Reading an antibody interface on carboxymuconolactone decarboxylase

The target, a bacterial carboxymuconolactone decarboxylase: MISTTAAGAIEQGRADERRRRGEDTLAAITGSAGQSVVDALRDLSPELGHWIVDFAYGDVFSRPALSLPTRELTTIAALTALGNAQPQLKVHIEGALNVGCTPEQIVEVIIQMAVYAGFPSALNGISAAREVFERRGVTIAVHP

The starting antibody Fv: VH: EVKLVESGGDLVKPGGSLKLSCAASGFTFSDYMMSWVRQTPDKRLEWVATIQKDESSTYYPDSVKGRFTISRDNAKNTLYLQIDSLKSEDTAIYFCARLGPGAQAAYWGQGTSVTVSS VL: DIVMTQSPATLSVTPGDRVSLSCRASQTVDSYLHWYQQKSHESPRLLIKFANRLESGIPSRFSGSGSGSDFTLSINSVEPEDVGVYYCQNGFSFRSTFGGGTKLEIK

Predicted starting complex, target first:
Amino acid sequence: MISTTAAGAIEQGRADERRRRGEDTLAAITGSAGQSVVDALRDLSPELGHWIVDFAYGDVFSRPALSLPTRELTTIAALTALGNAQPQLKVHIEGALNVGCTPEQIVEVIIQMAVYAGFPSALNGISAAREVFERRGVTIAVHP
Amino acid sequence: EVKLVESGGDLVKPGGSLKLSCAASGFTFSDYMMSWVRQTPDKRLEWVATIQKDESSTYYPDSVKGRFTISRDNAKNTLYLQIDSLKSEDTAIYFCARLGPGAQAAYWGQGTSVTVSS
Amino acid sequence: DIVMTQSPATLSVTPGDRVSLSCRASQTVDSYLHWYQQKSHESPRLLIKFANRLESGIPSRFSGSGSGSDFTLSINSVEPEDVGVYYCQNGFSFRSTFGGGTKLEIK
Repeated sequence: MISTTAAGAIEQGRADERRRRGEDTLAAITGSAGQSVVDALRDLSPELGHWIVDFAYGDVFSRPALSLPTRELTTIAALTALGNAQPQLKVHIEGALNVGCTPEQIVEVIIQMAVYAGFPSALNGISAAREVFERRGVTIAVHP
Repeated sequence: EVKLVESGGDLVKPGGSLKLSCAASGFTFSDYMMSWVRQTPDKRLEWVATIQKDESSTYYPDSVKGRFTISRDNAKNTLYLQIDSLKSEDTAIYFCARLGPGAQAAYWGQGTSVTVSS
Repeated sequence: DIVMTQSPATLSVTPGDRVSLSCRASQTVDSYLHWYQQKSHESPRLLIKFANRLESGIPSRFSGSGSGSDFTLSINSVEPEDVGVYYCQNGFSFRSTFGGGTKLEIK
């Protein structure tokens, strides 16, 4: 009885820390936009919203071996290559800026995807980056 | 134990120049964007310069553009602000700040005082 | 640049009062709005990040709300040590801007 009650309290404490860590990381990357996506899922799949916070941001993105800037560039590469996640790609391009990636780094990652995912995916990625850069007032030097 | 220490503030005449320094310690300096923020005598805070972690981009408000130059030496963990063509409205305390996600400034120096007086 | 307007300019209160400070942006800053407290002869101190996230070490009586262009900093029970000037900051662009500040004082 006491061990079961103590085990339950320990498990709840770990779940609370995981959730808090996920919320903090989500906010650092996306501001309020990520939480708005999670909130919008409450009508059909609150579980998907909980897993985004707990698993994606609390567990995966919070692992220390890669910095948040590196994780955002890797995410941009993956979403560009998939080609069917344009809204999420824009969120993470903005997130990359938020955590200190340079606009040049973001464009270089997208250019590299032409090699591995083809020009249509890379072109769509550039279009997403242009839209985000215009919203955020960002410019990039073009090399001849 | 993030620490930012500004120096180089002085009393100068209009038209003069100053170079401010900010010595950084307790963190990997080259991983962070940095800013200068000034506080005028009326207590208003004004952002005056931002620099990318590798000097690739700099940003200035129109009020100081062309007169202020932000730079950094990542090997020396030092941020700089060159202030040219000083005007009386440049009188302020100048703070060095380390920027975090979303341009939040959780770490500030103590400030260095610049007075422009004829 | 995005103009940040704070009101009121000065707020005089009694300890224990619930107070609200307003910050309005001239165009959307989404949630990239941060709040600072500056006490006399000190550097600004980050209180709230991303509109509603309490910075580590800040008392829970402070809270933030709003998004887009209208934001509020609330203190649910003012303490004498809360005297100072409160600033909002636009973090939406690298051309970061501050509001004019709200001075909080005790009657």

The site comprises target helix residues E23, D24, A27, A28, T30, S32, E94, N98, V99, R135 and R136, with loop residues G31, G100, C101 and T102. Binder residues are marked HC (heavy chain) or LC (light chain) and numbered sequentially along each chain. Every structure and verdict here comes from computation, not from an experiment. Each candidate is built on and compared with the working design, the best so far.

Problem. Evaluate HC G100D + HC G102D + LC F50V + LC L54S: is it predicted to be a better, worse or equivalent binder?

Solution. A far worse predicted binder, with no reliable pose. In the starting design, HC G102 shares a backbone hydrogen bond with target N98, and LC F50 lies against target A27, A28 and G31. HC G100 only grazes the target, and LC L54 has no steady contact. Crowding from the aspartates or loss of the ring could be responsible.

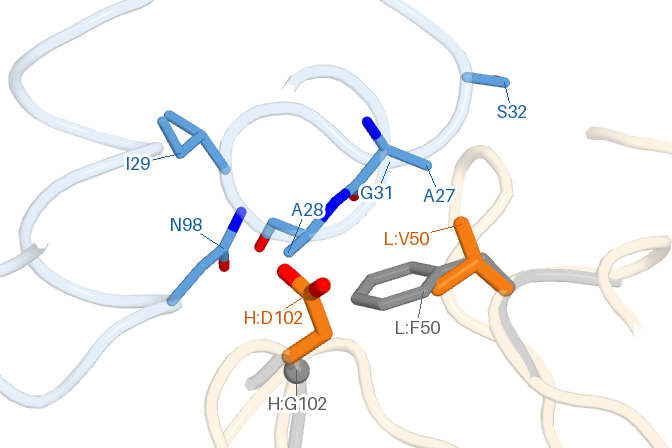
LC F50V and HC G102D overlaid on the earlier pose near target A27, A28 and N98, with old side chains gray, new ones orange and target residues blue. The close-ups each come from a single predicted structure, whose polar contacts are dashed; the description keeps to bonds found in a majority of the models.

Problem. How does LC D30S + LC F50E fare in the prediction against the working design?

Solution. It fares far worse and cannot be placed with confidence. Serine cannot keep the salt bridge from LC D30 to target R135, though it removes a like charge near target E94. Glutamate puts a charge where LC F50 covers small nonpolar residues. Either could hurt.

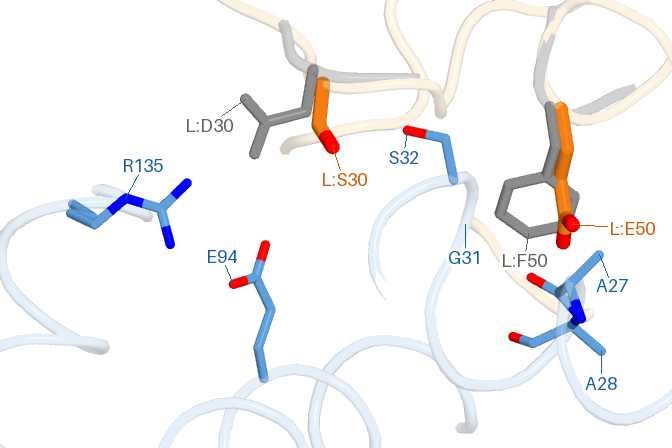
LC D30S and LC F50E overlaid on the earlier pose near target A27, A28, E94 and R135.

Problem. Is HC Q52R predicted to weaken or strengthen the association?

Solution. It greatly weakens the predicted association, leaving no dependable pose. HC Q52, in CDR-H2, rests against target T102. The longer, charged arginine may fit poorly in this setting, but the contacts do not show why.

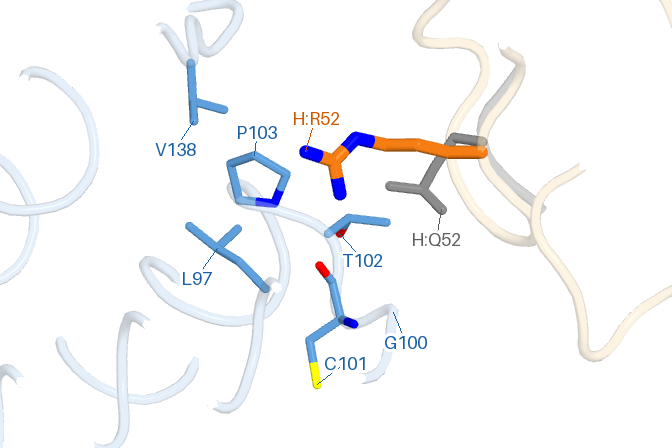
HC Q52R overlaid on the earlier pose near target G100, C101 and T102.

Problem. Evaluate HC Q52T + LC D30H + LC R53K + LC F92Q: better, worse or equivalent in predicted binding?

Solution. Far worse in prediction, with the placement uncertain. The original residues touch target T102 (HC Q52), form salt bridges to target R135 (LC D30) and D24 (LC R53), and lie against both target R135 and R136 (LC F92). With so much disturbed, no single substitution can be blamed.

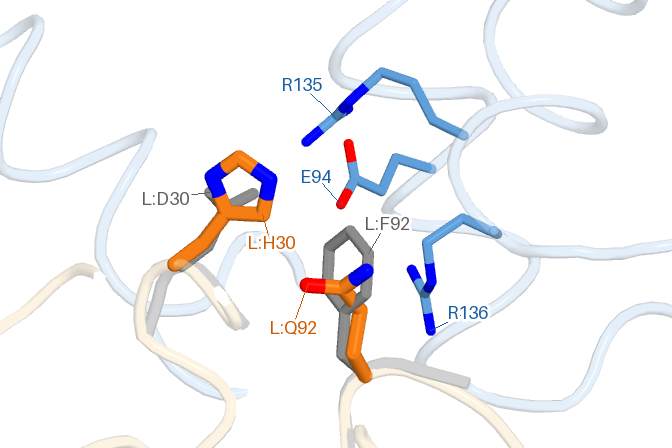
LC D30H and LC F92Q overlaid on the earlier pose near target E94, R135 and R136.

Problem. How does HC G102Q compare with the working design?

Solution. It is predicted to fare better and becomes the working design. This CDR-H3 position keeps its backbone bond to target N98. Glutamine adds hydrogen bonds to the backbone of target A27 and A28 and packs against A28 and N98. Alanine side chains offer no polar partner, so an amide that reaches their backbone plausibly explains the gain. Elsewhere, LC R53 gains a salt bridge to target E23, while a few light-chain packing contacts lapse.

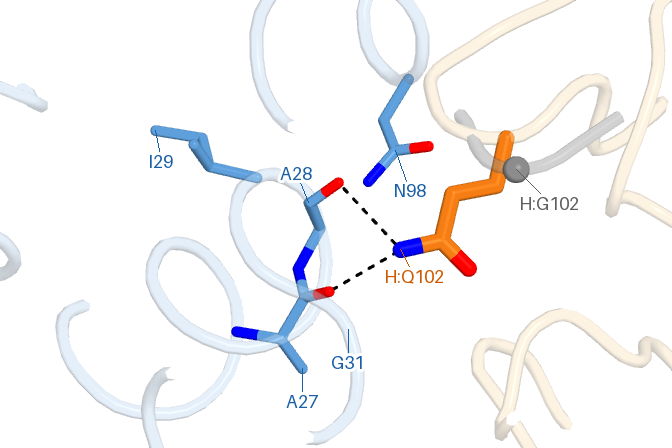
HC G102Q with target A27, A28 and N98.

Problem. Does HC Q52R + HC K53Q weaken or strengthen the modelled association?

Solution. It strengthens it in the model, and both substitutions are carried forward. HC R52 does what glutamine does in the preceding design, bonding to the backbone of target G100 and resting on T102. HC Q53 grazes target P69, as lysine did, and now G100 too. New contacts join HC P101 to target V99, LC F94 to target G100 and LC L54 to target R20.

Arginine alone was harmful in the starting design, so context matters. Removing the adjacent lysine's charge may accommodate it, or HC Q102 may steady the pose.

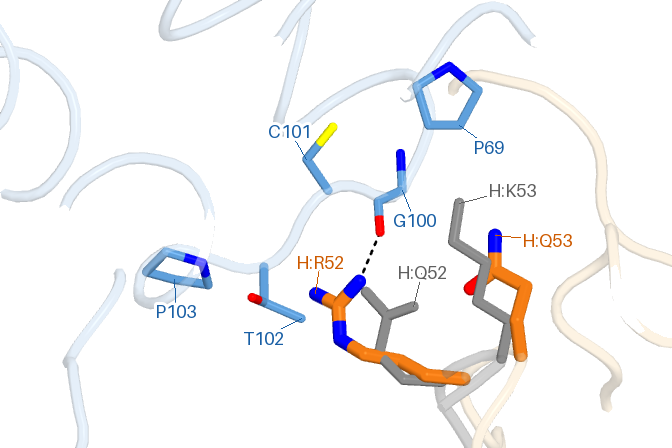
HC Q52R and HC K53Q with target P69, G100 and T102.

Problem. Evaluate LC F50T: a better, worse or equivalent predicted binder?

Solution. A worse predicted binder, so it is not kept. The CDR-L2 phenylalanine covers target A27 and A28, whereas the smaller threonine touches G31 instead. Salt bridges from LC K49 to target D24 and from LC R53 to target E23 also disappear. These losses seem to outweigh some new heavy-chain packing.

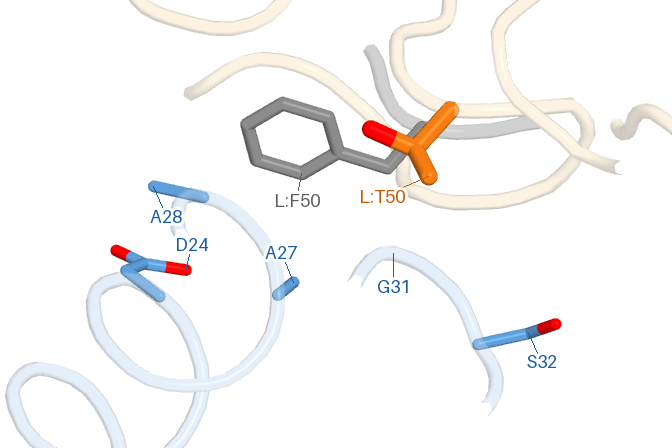
LC F50T with target A27, A28 and G31.

Problem. How does HC R52V fare against the working design?

Solution. It is predicted to fare far worse. Valine still touches target T102, but its side chain cannot hydrogen-bond to the backbone of target G100. HC Q53 takes up that bond, evidently without compensating. The LC K49 salt bridge to target D24 and LC F94 packing on target G100 are also lost, so the damage may spread beyond one residue.

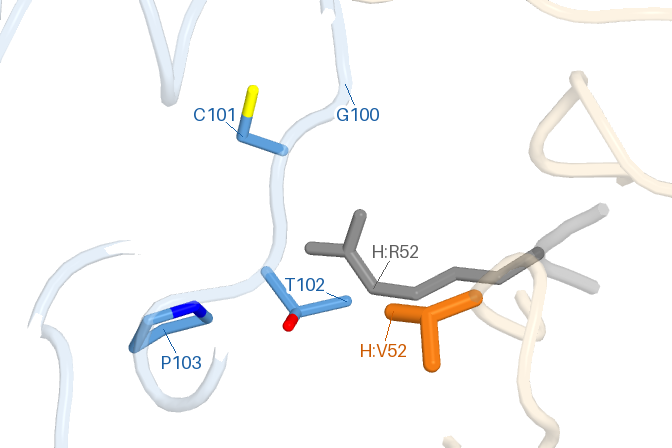
HC R52V with target G100, C101 and T102.

Problem. Is HC R52N + LC S31V + LC F50Y + LC F92Y expected to weaken or strengthen the association?

Solution. It is expected to weaken it sharply, and no credible pose emerges. Asparagine may be too short to reach target G100, and valine lacks the hydroxyl of LC S31, which bonds to the backbone of target S32. The tyrosines add hydroxyls to rings lying against target A27, A28 and R136. Their separate effects are unknown.

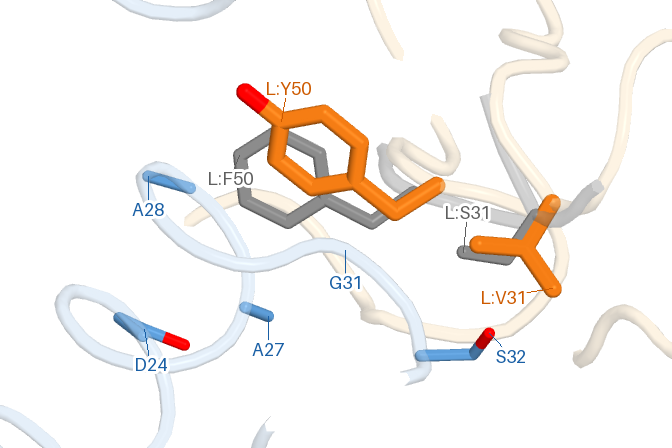
LC F50Y and LC S31V overlaid on the earlier pose near target A27, A28 and S32.

Problem. Evaluate LC F50S + LC R53T: is predicted binding better, worse or equivalent?

Solution. Predicted binding is far worse, with no settled pose. LC R53 forms salt bridges with target E23 and D24, which short, neutral threonine cannot do. Serine also removes the ring over target A27 and A28. CDR-L2 probably loses much of its hold on this helix.

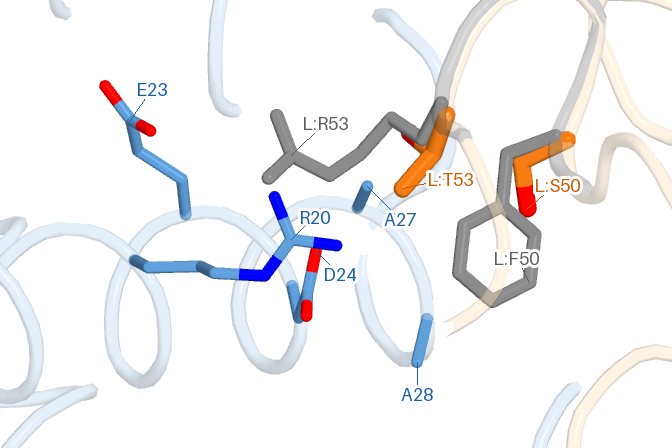
LC R53T and LC F50S overlaid on the earlier pose near target E23, D24, A27 and A28.

Problem. How does HC R52Q + HC Q102G + LC Y32D + LC F92Y compare with the working design?

Solution. It fares far worse in prediction, and its pose is unresolved. The heavy-chain changes undo earlier substitutions, and LC F92Y alters the ring beside target R136. LC Y32 packs against target G31, N98 and R136 and hydrogen-bonds to E94 and N98. Aspartate would give up that broad surface and put a negative charge near target E94, a likely but unisolated cost.

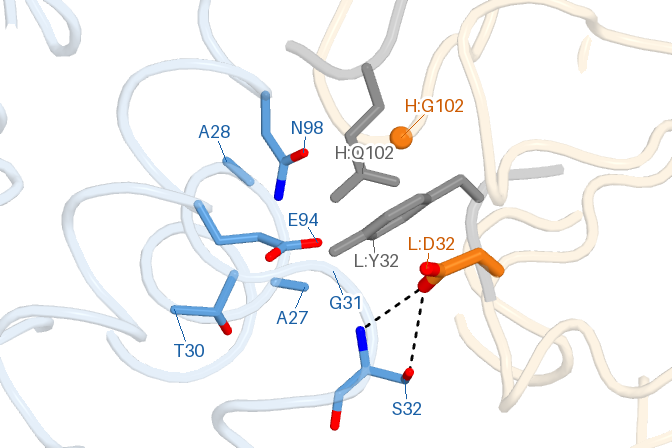
LC Y32D and HC Q102G with target A28, G31, E94 and N98.

Problem. Does HC D31E + HC R52Q + HC Q102G + LC S31D weaken or strengthen the predicted association?

Solution. It weakens the predicted association greatly, with no trustworthy pose. HC D31 has no steady contact to lose. Glycine at HC 102 removes the side chain reaching target A27 and A28, HC R52 reverts beside target G100, and aspartate replaces the hydroxyl bonding to target S32. The cost may be shared.

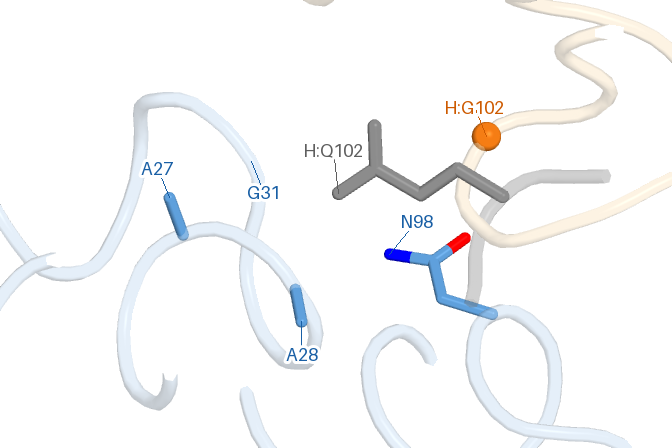
HC Q102G with target A27, A28 and N98.

Problem. Evaluate HC D31E + LC F50T + LC L54Y + LC F94M: better, worse or equivalent as a predicted binder?

Solution. A better predicted binder, and all four substitutions enter the working design. LC T50 again trades target A27 and A28 for G31. HC E31, LC Y54 and LC M94 have no steady target contact, so the LC 54 backbone bond to target R20 and the LC 94 packing on target G100 vanish. LC R53 no longer sits near the like charge of target R20, but the salt bridges to target E23 and from LC K49 to target D24 go too.

The contacts do not explain this gain. Since LC F50T alone was worse, its companions apparently offset it.

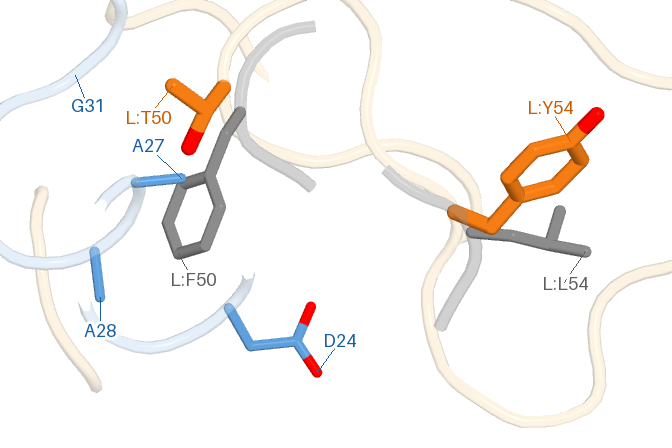
LC F50T and LC L54Y with target D24, A27, A28 and G31.

Problem. Briefly, how does HC Q102G + LC F92Y fare against the working design?

Solution. It is predicted to fare far worse, and the pose shifts. Glycine keeps the backbone bond to target N98 but loses those to A27 and A28. Tyrosine keeps both the packing and the backbone bond to target R136. Despite some new contacts, LC D30 loses its salt bridge to target R135 and LC Y32 lets go of target E94. Given its earlier benefit, the missing glutamine is the likelier cause, though tyrosine may contribute.

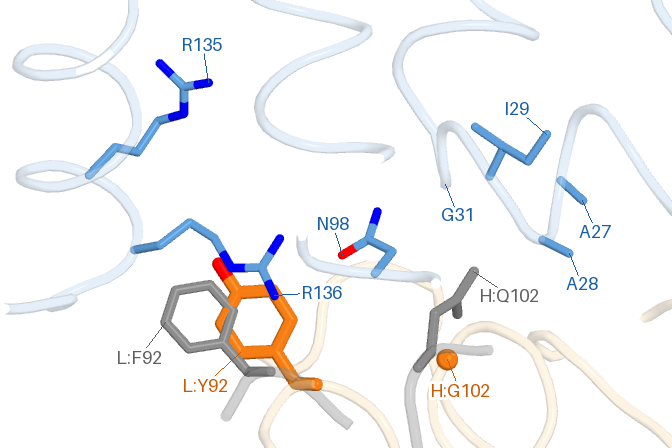
HC Q102G and LC F92Y with target A27, A28, N98, R135 and R136.

Problem. Is HC R52L + LC D30S predicted to weaken or strengthen the association?

Solution. It is predicted to weaken it severely, leaving the placement in doubt. Leucine's side chain cannot bond to the backbone of target G100, and serine cannot form a salt bridge with target R135. Both losses plausibly matter.

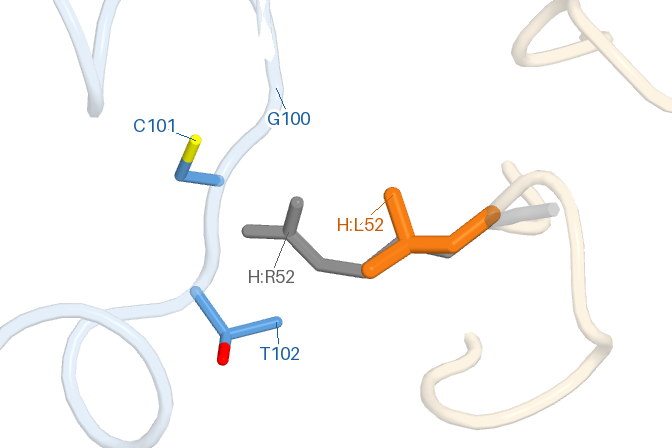
HC R52L overlaid on the earlier pose near target G100, C101 and T102.

Problem. Evaluate LC R53P: better, worse or equivalent in predicted binding?

Solution. A far worse predicted binder, without a reliable pose. Arginine lies along target E23 and A27 and forms a salt bridge with D24. Proline removes both reach and charge, and may also distort the CDR-L2 backbone.

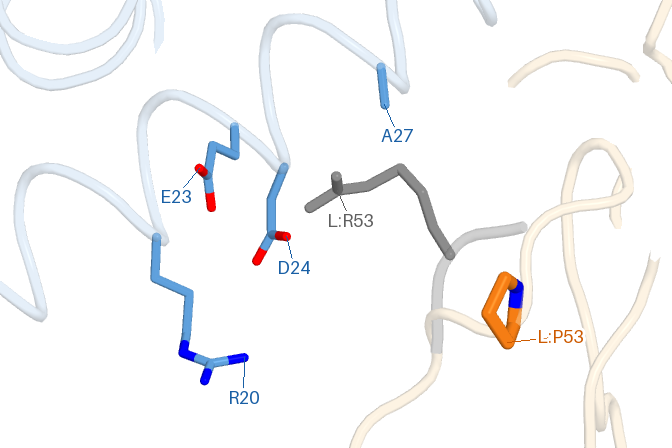
LC R53P with target E23, D24 and A27.

The best design overall carries HC D31E + HC Q52R + HC K53Q + HC G102Q + LC F50T + LC L54Y + LC F94M. It is predicted to bind far better than the start, with a confidently modelled interface.

Its sequence: VH: EVKLVESGGDLVKPGGSLKLSCAASGFTFSEYMMSWVRQTPDKRLEWVATIRQDESSTYYPDSVKGRFTISRDNAKNTLYLQIDSLKSEDTAIYFCARLGPQAQAAYWGQGTSVTVSS VL: DIVMTQSPATLSVTPGDRVSLSCRASQTVDSYLHWYQQKSHESPRLLIKTANRYESGIPSRFSGSGSGSDFTLSINSVEPEDVGVYYCQNGFSMRSTFGGGTKLEIK

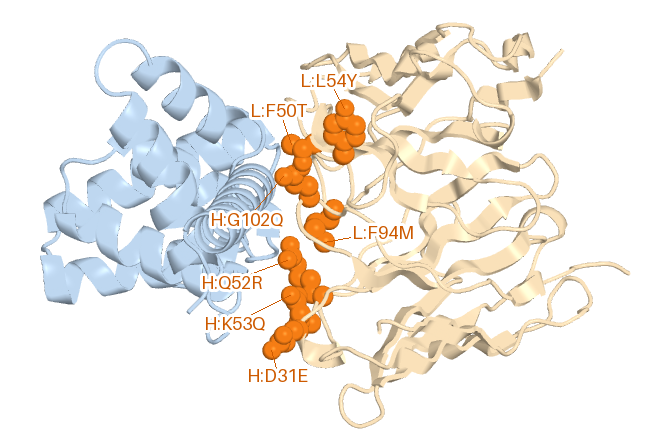
The whole final complex, with the target pale blue, the binder pale orange and side chains that differ from the start as orange spheres.

The predictions favor glutamine at HC 102, whose neutral amide reaches the backbone of target A27 and A28 while its main chain holds N98. They favor a long hydrogen-bond donor at HC 52 beside target G100 and T102, with arginine succeeding only in the company of HC Q53 and HC Q102. They also favor a long, positive side chain at LC 53 facing target E23 and D24.

With less certainty, since these positions change only in groups, they favor keeping the acid at LC 30 for target R135, the small hydroxyl at LC 31 for target S32, tyrosine at LC 32 for target E94 and N98, and phenylalanine at LC 92 for target R136. LC 50 depends on context, with threonine working only alongside other substitutions. The choices they disfavor are nonpolar residues at HC 52, glycine at HC 102, proline at LC 53 and, tentatively, new negative charges near target A27 to S32 or E94.